Mutating a minibinder against a MoaD/ThiS family protein

The target is a MoaD/ThiS family protein from Gammaproteobacteria.

Target sequence: MTTVTVRIPSPLRSHADGQAELTVSGATVGEILVELARRYPALGQRLLTPEGAVRPYVNLFVGERNLNALAGLDTPLQGGEVISVLPAVAGGQRGKGIRRA

Starting binder sequence: SLEELRKEARRAQLLRGKKESFAWVRDFFNRLIRRARGRGDGEAAVEEFRRMMRAQLRQVEENYQAQLDAVN

The two are predicted to dock like this:
């Protein structure tokens, strides 16, 4: 069983029962996020689209590496990693996000 | 009016969220910087974390500003 620690930023802790860290099981980052969203639906809505993609203004780090420098949601986990959620307000203006150069 | 009170409450909520997000981002990258210095990774590694922090703070500012603009 592969378990990791997910660190929740203070602005989102109200959606995780006030917890700063959660222990979650999963073999990939994507599985971690799906399980997190199952346990905490409101938190999941802040992190993921209905299709299961990470929202555009949410950044995740596995240890010191940005998820985008890894394999994204398919990034494999060995156990004991710390996944940090960097805060951003979900959603863009006009409902779908505005890209910025 | 009741509508204006609701808008002010939402604006205040957004500003609190922004303040907390800035603090979390700064604390996160400052911790990475301290660890990099403790390992002796060199100033190039430290500067890369600072660059990442500045980029994340800009993103947070832009996201909250868009939400604040939408209140009206």
């Amino acid at each position: 069983m592969t378990t990791v620690t997910v660190r929740i930023p203070s602005p989102l802790r109200s959606h995780a029962d006030g917890q700063a860290e959660l222990t979650v099981s999963g073999a990939t980052v994507g599985e971690i996020l799906v399980e997190l969203a199952r346990r905490y639906p409101a938190l999941g809505q802040r992190l993921l689209t209905p299709e299961g993609a990470v929202r555009p203004y949410v950044n995740l780090f596995v240890g010191e590496r940005n998820l985008n420098a890894l394999a994204g949601l398919d990034t494999p986990l060995q156990g004991g990693e710390v996944i940090s959620v960097l805060p951003a307000v979900a959603g863009g203006q006009r409902g779908k996000g505005i890209r910025r150069a | 009016s009741l509508e204006e009170l609701r808008k002010e409450a939402r604006r205040a909520q957004l500003l609190r969220g922004k303040k907390e997000s800035f603090a979390w981002v700064r604390d996160f990258f400052n911790r990475l910087i301290r660890r990099a210095r403790g390992r002796g990774d060199g100033e190039a590694a430290v500067e890369e974390f600072r660059r990442m922090m500045r980029a994340q703070l800009r993103q947070v500012e832009e996201n909250y500003q868009a939400q604040l603009d939408a209140v009206n």

All structures and binding effects described here are predicted, and none comes from a measurement.

With F28I, the first candidate is predicted to bind the target far less avidly than its parent sequence, the starting binder. F28, on the binder's first helix, lies against the target's strand residues F61, S84 and L86. With isoleucine there, no reliable bound arrangement emerges. Both side chains are hydrophobic, so the patch probably needs the breadth of a flat aromatic ring.

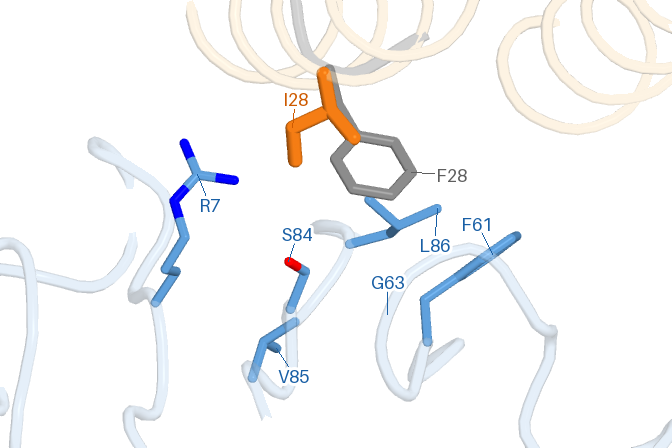
F28I is overlaid on the parent pose near target F61, S84 and L86, with the old side chain gray, the new one orange and target residues blue. Here and below, any dashes link polar atoms that lie close in one sampled model; the discussion ignores those that don't recur across predictions.

For V25K, also on the first helix, the predicted effect on binding is strongly unfavorable. V25 only grazes target P87, yet the lysine variant cannot be placed on the target with confidence. So faint a contact explains little, but a long, charged side chain may not fit where the compact valine sits.

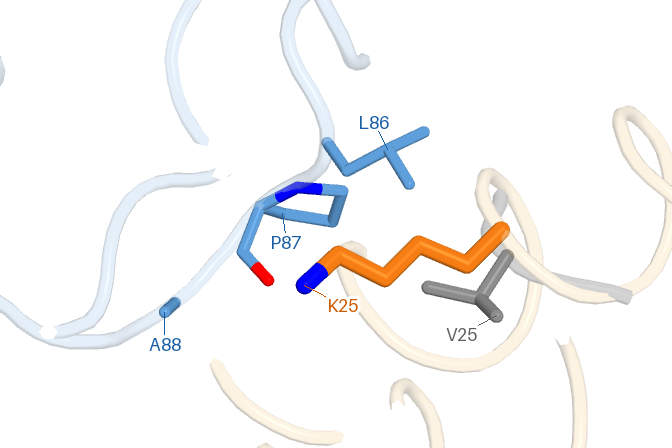
V25K is overlaid on the parent pose near target L86, P87 and A88.

Swap in S21T and Q59M, and the binder is expected to bind much like the parent sequence, which is kept. Residue 21 still rests on target P87, and residue 59, on the second helix, still rests on target Y57. Binder W24 trades its contacts with target R7 and I8 and its hydrogen bond to the V85 backbone for packing against V85. Gains and losses may be cancelling.

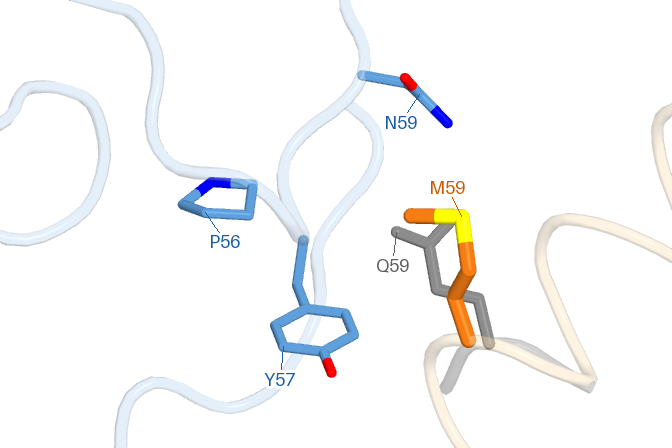
Q59M is shown with target P56, Y57 and N59.

The candidate carrying R35E underperforms the parent sequence in predicted binding. R35, on the first helix, forms a salt bridge with target E64, and glutamate puts a negative charge beside that acid instead. Binder E20 also moves from target P11 to S10, but turning attraction into repulsion is the likelier cause of the loss.

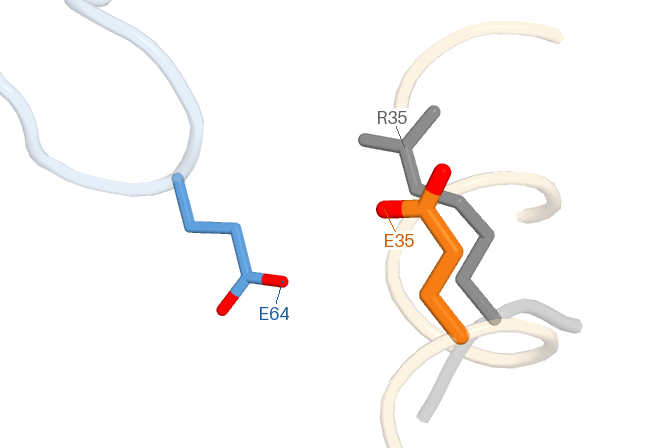
R35E is shown with target E64.

The binder bearing G17D is predicted to stick to the target better than the parent sequence. Glycine, which has no side chain, hardly reaches target P11, whereas aspartate packs against it. One helical turn away, binder E20 gains packing and a hydrogen bond with target S10. The added contacts probably help, as may replacing a flexible glycine within a helix. G17D joins the parent sequence.

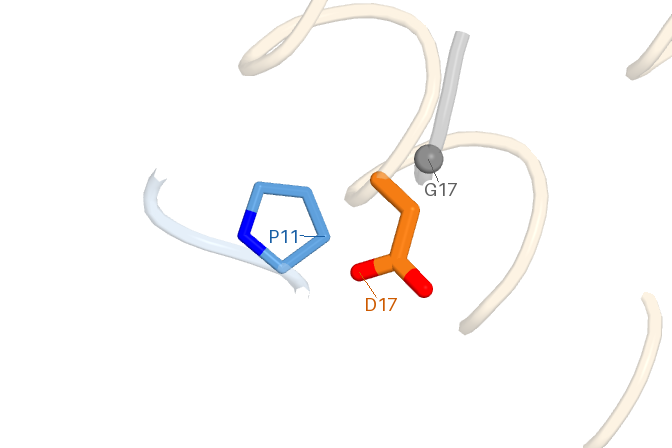
G17D is shown with target P11.

With F29W, the binder is predicted to bind less avidly. F29, on the first helix, touches both F61 and L86 of the target, while tryptophan keeps only F61. The binder shifts on the target, and its second helix loses the hydrogen bond from Q56 to target N59 and the packing of Q59 on target A88. The larger ring seems too bulky for this spot, and F29 stays.

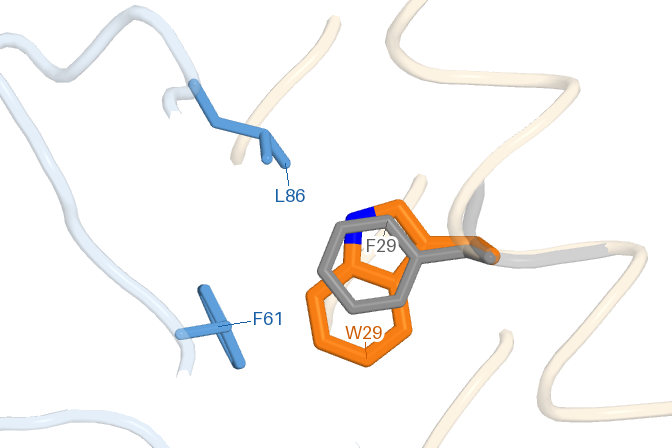
F29W is shown with target F61 and L86.

For S21T, now alone and in a parent containing D17, the computed verdict is favorable. Serine and threonine both just brush target P11 and P87. The differences appear on the second helix, where Q56 gains a hydrogen bond to the backbone of target L86, N63 gains packing on target A88, and V60 leaves target P87. The extra methyl group may subtly reseat the binder, though the local contacts do not show how. S21T is carried forward.

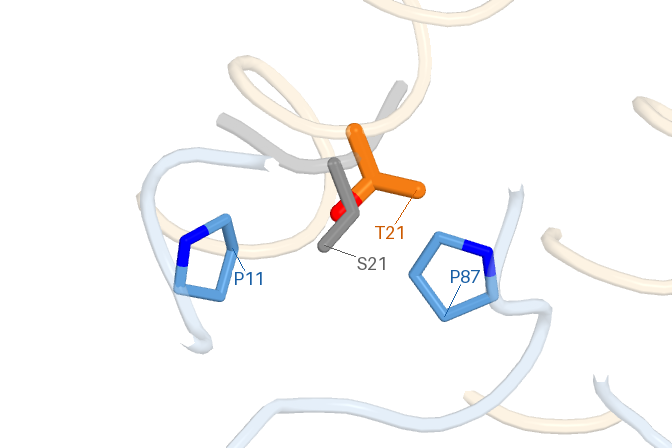
S21T is shown with target P11 and P87.

Swap in V25T and Q67E, and the result is a stronger predicted binder. Threonine keeps valine's compact, branched shape but gives up its faint contact with target L86. On the second helix, Q67 skims target V89 and A90, whereas E67 skims V89, Q93 and R94, bringing a negative charge toward an arginine. Binder Y64 gains a hydrogen bond to the backbone of target A90, while E20 stops packing on target S10. A better fit to the target's C-terminal loop is plausible, but neither mutation can be credited alone. Both enter the parent sequence.

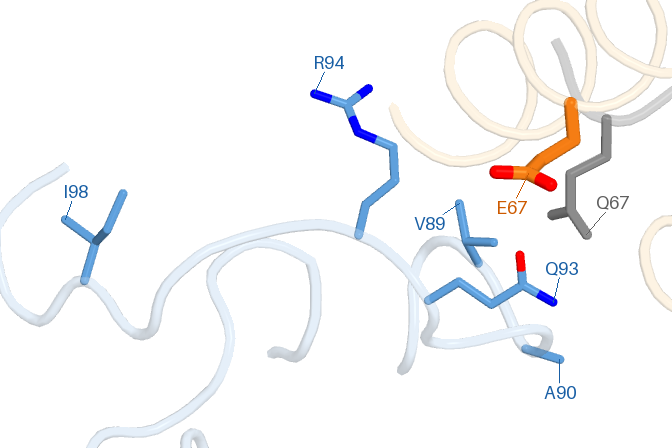
Q67E is shown with target V89, A90, Q93 and R94.

The L32M candidate roughly matches the parent sequence in predicted binding. Leucine and methionine each lie against target E64 from the first helix, and no other contact changes. An uncharged, hydrophobic side chain of about this size appears sufficient, and L32 is retained.

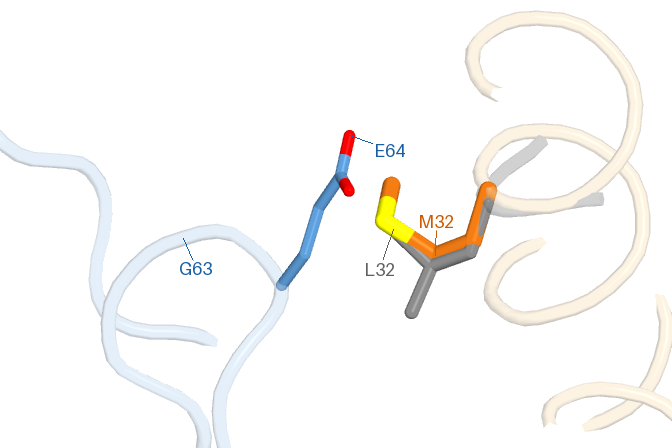
L32M is shown with target G63 and E64.

The binder bearing Y64D is expected to hold the target less well than the parent sequence. Binder Y64 packs against target V89 and hydrogen-bonds to the A90 backbone. Aspartate keeps the bond but packs on A90 instead. Binder N63 exchanges its packing on target A88 for a hydrogen bond to that backbone, and D17 picks up target G91. These new contacts apparently cannot replace a large ring lying on a hydrophobic valine.

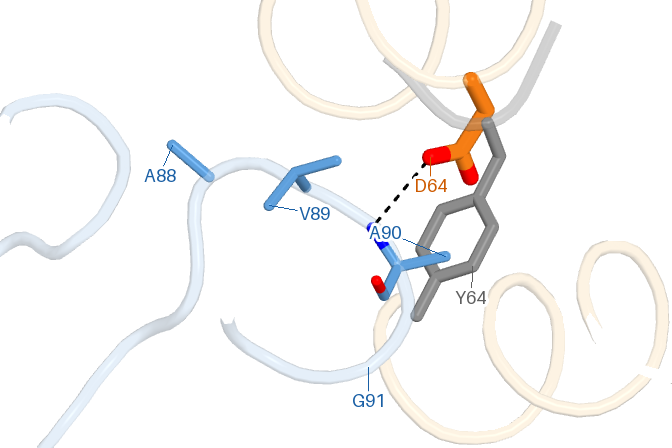
Y64D is shown with target A88, V89, A90 and G91.

With Y64E and E67D, the binder is expected to bind far less avidly. Neither new residue keeps a stable contact with the target, so the packing on V89, the hydrogen bond to A90 and the light touch on Q93 and R94 all disappear. Binder N63 also comes off target A88. The result fits a need for the tyrosine, although shortening residue 67 may contribute.

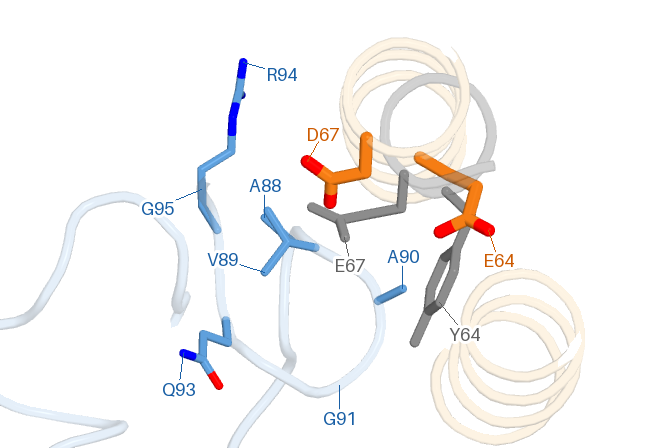
Y64E and E67D are shown with target A88, V89, A90, Q93 and R94.

For F28M, the prediction is strongly unfavorable. Methionine reaches the same target residues as phenylalanine, F61, S84 and L86, and binder L32 even gains contact with F61, so the contacts do not explain the loss. Taken with F28I, it suggests that a rigid aromatic ring fills this site in a way that aliphatic side chains cannot.

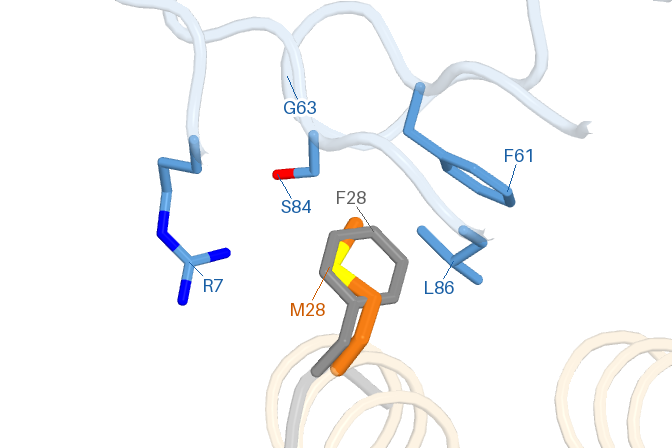
F28M is shown with target F61, S84 and L86.

Swap in A12R and the modelled binding stays about the same. This first-helix position has no lasting contact with the target as either alanine or arginine, and the only change is that binder E20 regains packing on target S10. The position seems to lie outside the interface, and the mutation is not kept.

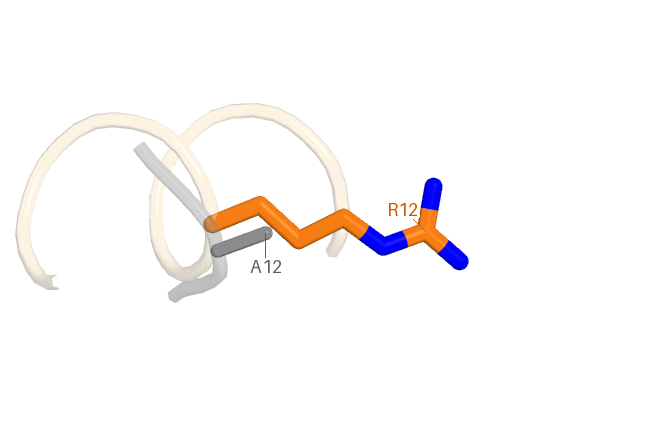
A12R is shown, with no target residue close enough to be drawn.

The candidate combining M52Q and Q59M, both on the second helix, outperforms the parent sequence in predicted binding. M52 lies against target F61, whereas glutamine only lightly touches F61 and N66. Residue 59 packs on target A88 before and after. Methionine may suit that nonpolar alanine better, and glutamine the polar N66, but the contacts offer no clear explanation. Q59M has appeared only in pairs, so its own share is unknown. Both mutations are carried forward.

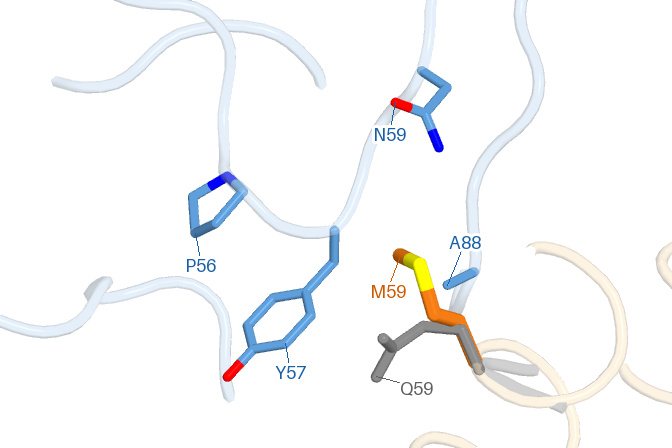
Q59M is shown with target P56, Y57, N59 and A88.

The binder bearing E20Q and L32E is predicted to stick far less well than the parent sequence. Q20 keeps contact with target P11 and packs on S10, but lacks the hydrogen bond that E20 makes to S10. E32 still lies against target E64, now placing like charges together, and binder N63 loses target A88. The repulsion echoes R35E, though either mutation could account for much of the drop.

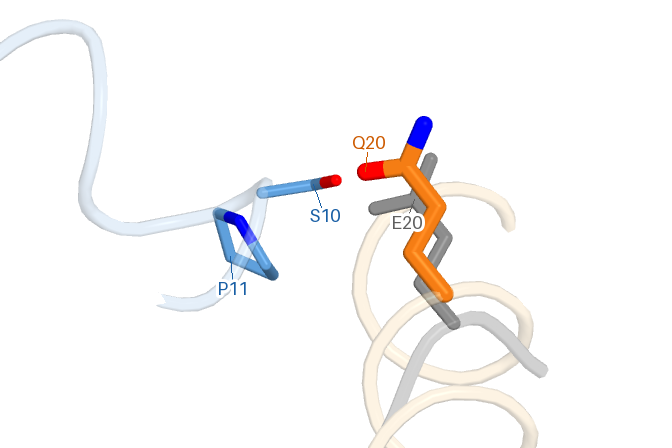
E20Q is shown with target S10 and P11.

With W24F and M59K, the binder is predicted to bind less avidly. W24, on the first helix, rests on target R7, I8 and P9 and hydrogen-bonds to the V85 backbone. Phenylalanine preserves that packing and adds target L86, but it has no ring NH to donate the bond. Lysine at 59 only skims target N59 and A88, loosening methionine's contact with A88. Both changes could cost something, and the pair does not separate them.

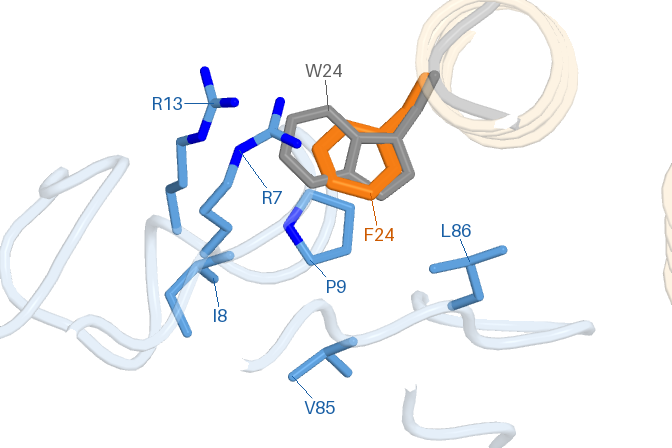
W24F is shown with target R7, I8, P9, V85 and L86.

For N63D with E67A, the computed effect is strongly unfavorable. Binder N63 spans target Y57, A88 and V89, while aspartate keeps only V89. E67, which packs on V89 in the current parent, becomes an alanine with no stable contact. Binder Y64, though unchanged, loses both its packing on V89 and its hydrogen bond to A90. E20 gains packing on target S10, but this end of the second helix seems to work as a unit that the pair disrupts.

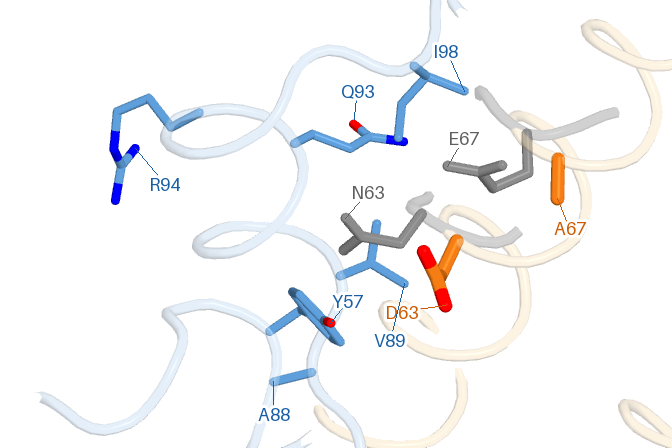
N63D and E67A are shown with target Y57, A88, V89 and R94.

Swap in W24E and N63S, and the binder becomes much weaker in prediction. Glutamate abandons tryptophan's contacts with target R7, I8, P9 and V85, turning instead to pack on S10 and hydrogen-bond with its side chain and backbone. Binder E20 loses target P11. S63 keeps target A88 and V89 and bonds to the A88 backbone, but gives up Y57, which binder M59 picks up. The new polar contacts probably cannot repay the lost ring, although N63S may share the blame.

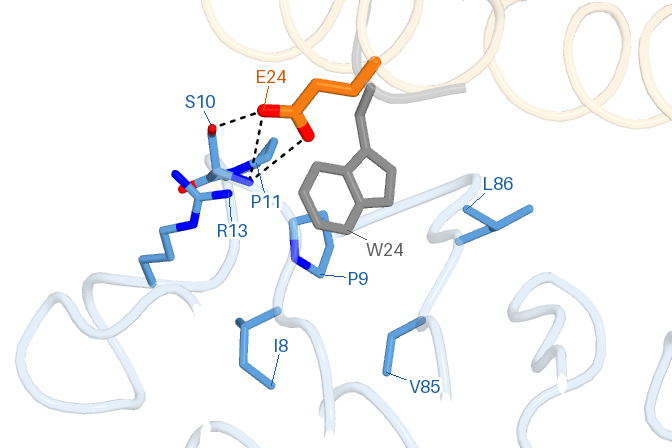
W24E is shown with target I8, P9, S10 and V85.

The W24M candidate falls far below the parent sequence in predicted binding. Methionine touches target P9 and P87 but loses R7, I8 and the hydrogen bond to V85, and binder E20 again leaves target P11. This single mutation isolates position 24 and suggests that hydrophobicity alone is not enough. The milder loss in the candidate containing W24F fits a role for the aromatic ring.

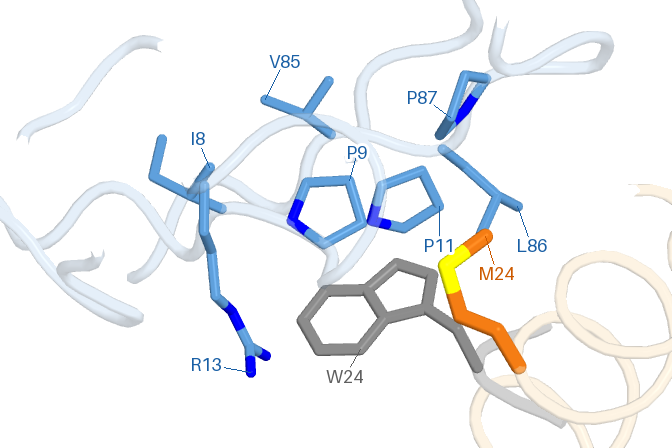
W24M is shown with target I8, P9, V85 and P87.

The best design overall is the parent sequence carrying G17D, S21T, V25T, M52Q, Q59M and Q67E. It is predicted to bind far better than the starting binder, with a confidently modelled interface.

Final binder sequence: SLEELRKEARRAQLLRDKKETFAWTRDFFNRLIRRARGRGDGEAAVEEFRRQMRAQLRMVEENYQAELDAVN

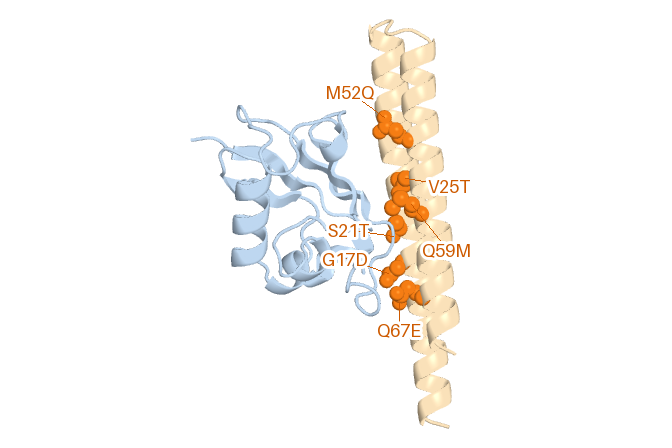
The final complex has the target in pale blue, the binder in pale orange, and side chains that differ from the start as orange spheres.

Against this target, the predictions favor an aromatic core on the binder's first helix: tryptophan at 24 to cover target R7, I8 and P9 and bond to the V85 backbone, and phenylalanines at 28 and 29 against target F61 and L86. Beside it, they favor D17 and E20 at target S10 and P11, with compact side chains such as threonine at 21 and 25. Near target E64, they favor leucine or methionine at 32 and positive charge, as in R35 and R39, with R39 forming the salt bridge in the final model.

On the second helix, the favored design uses Q56 to hydrogen-bond with target N59 and the L86 backbone, and M59, V60, N63, Y64 and E67 to line the target's loop from A88 to A90, with the tyrosine ring on V89. The support for T25, Q52, M59 and E67, and for keeping E20 and N63, comes from paired mutations and is less certain. The predictions argue against aliphatic replacements at 24 or 28, tryptophan at 29, lysine at 25, acids facing target E64, and an acid in place of the binder's Y64.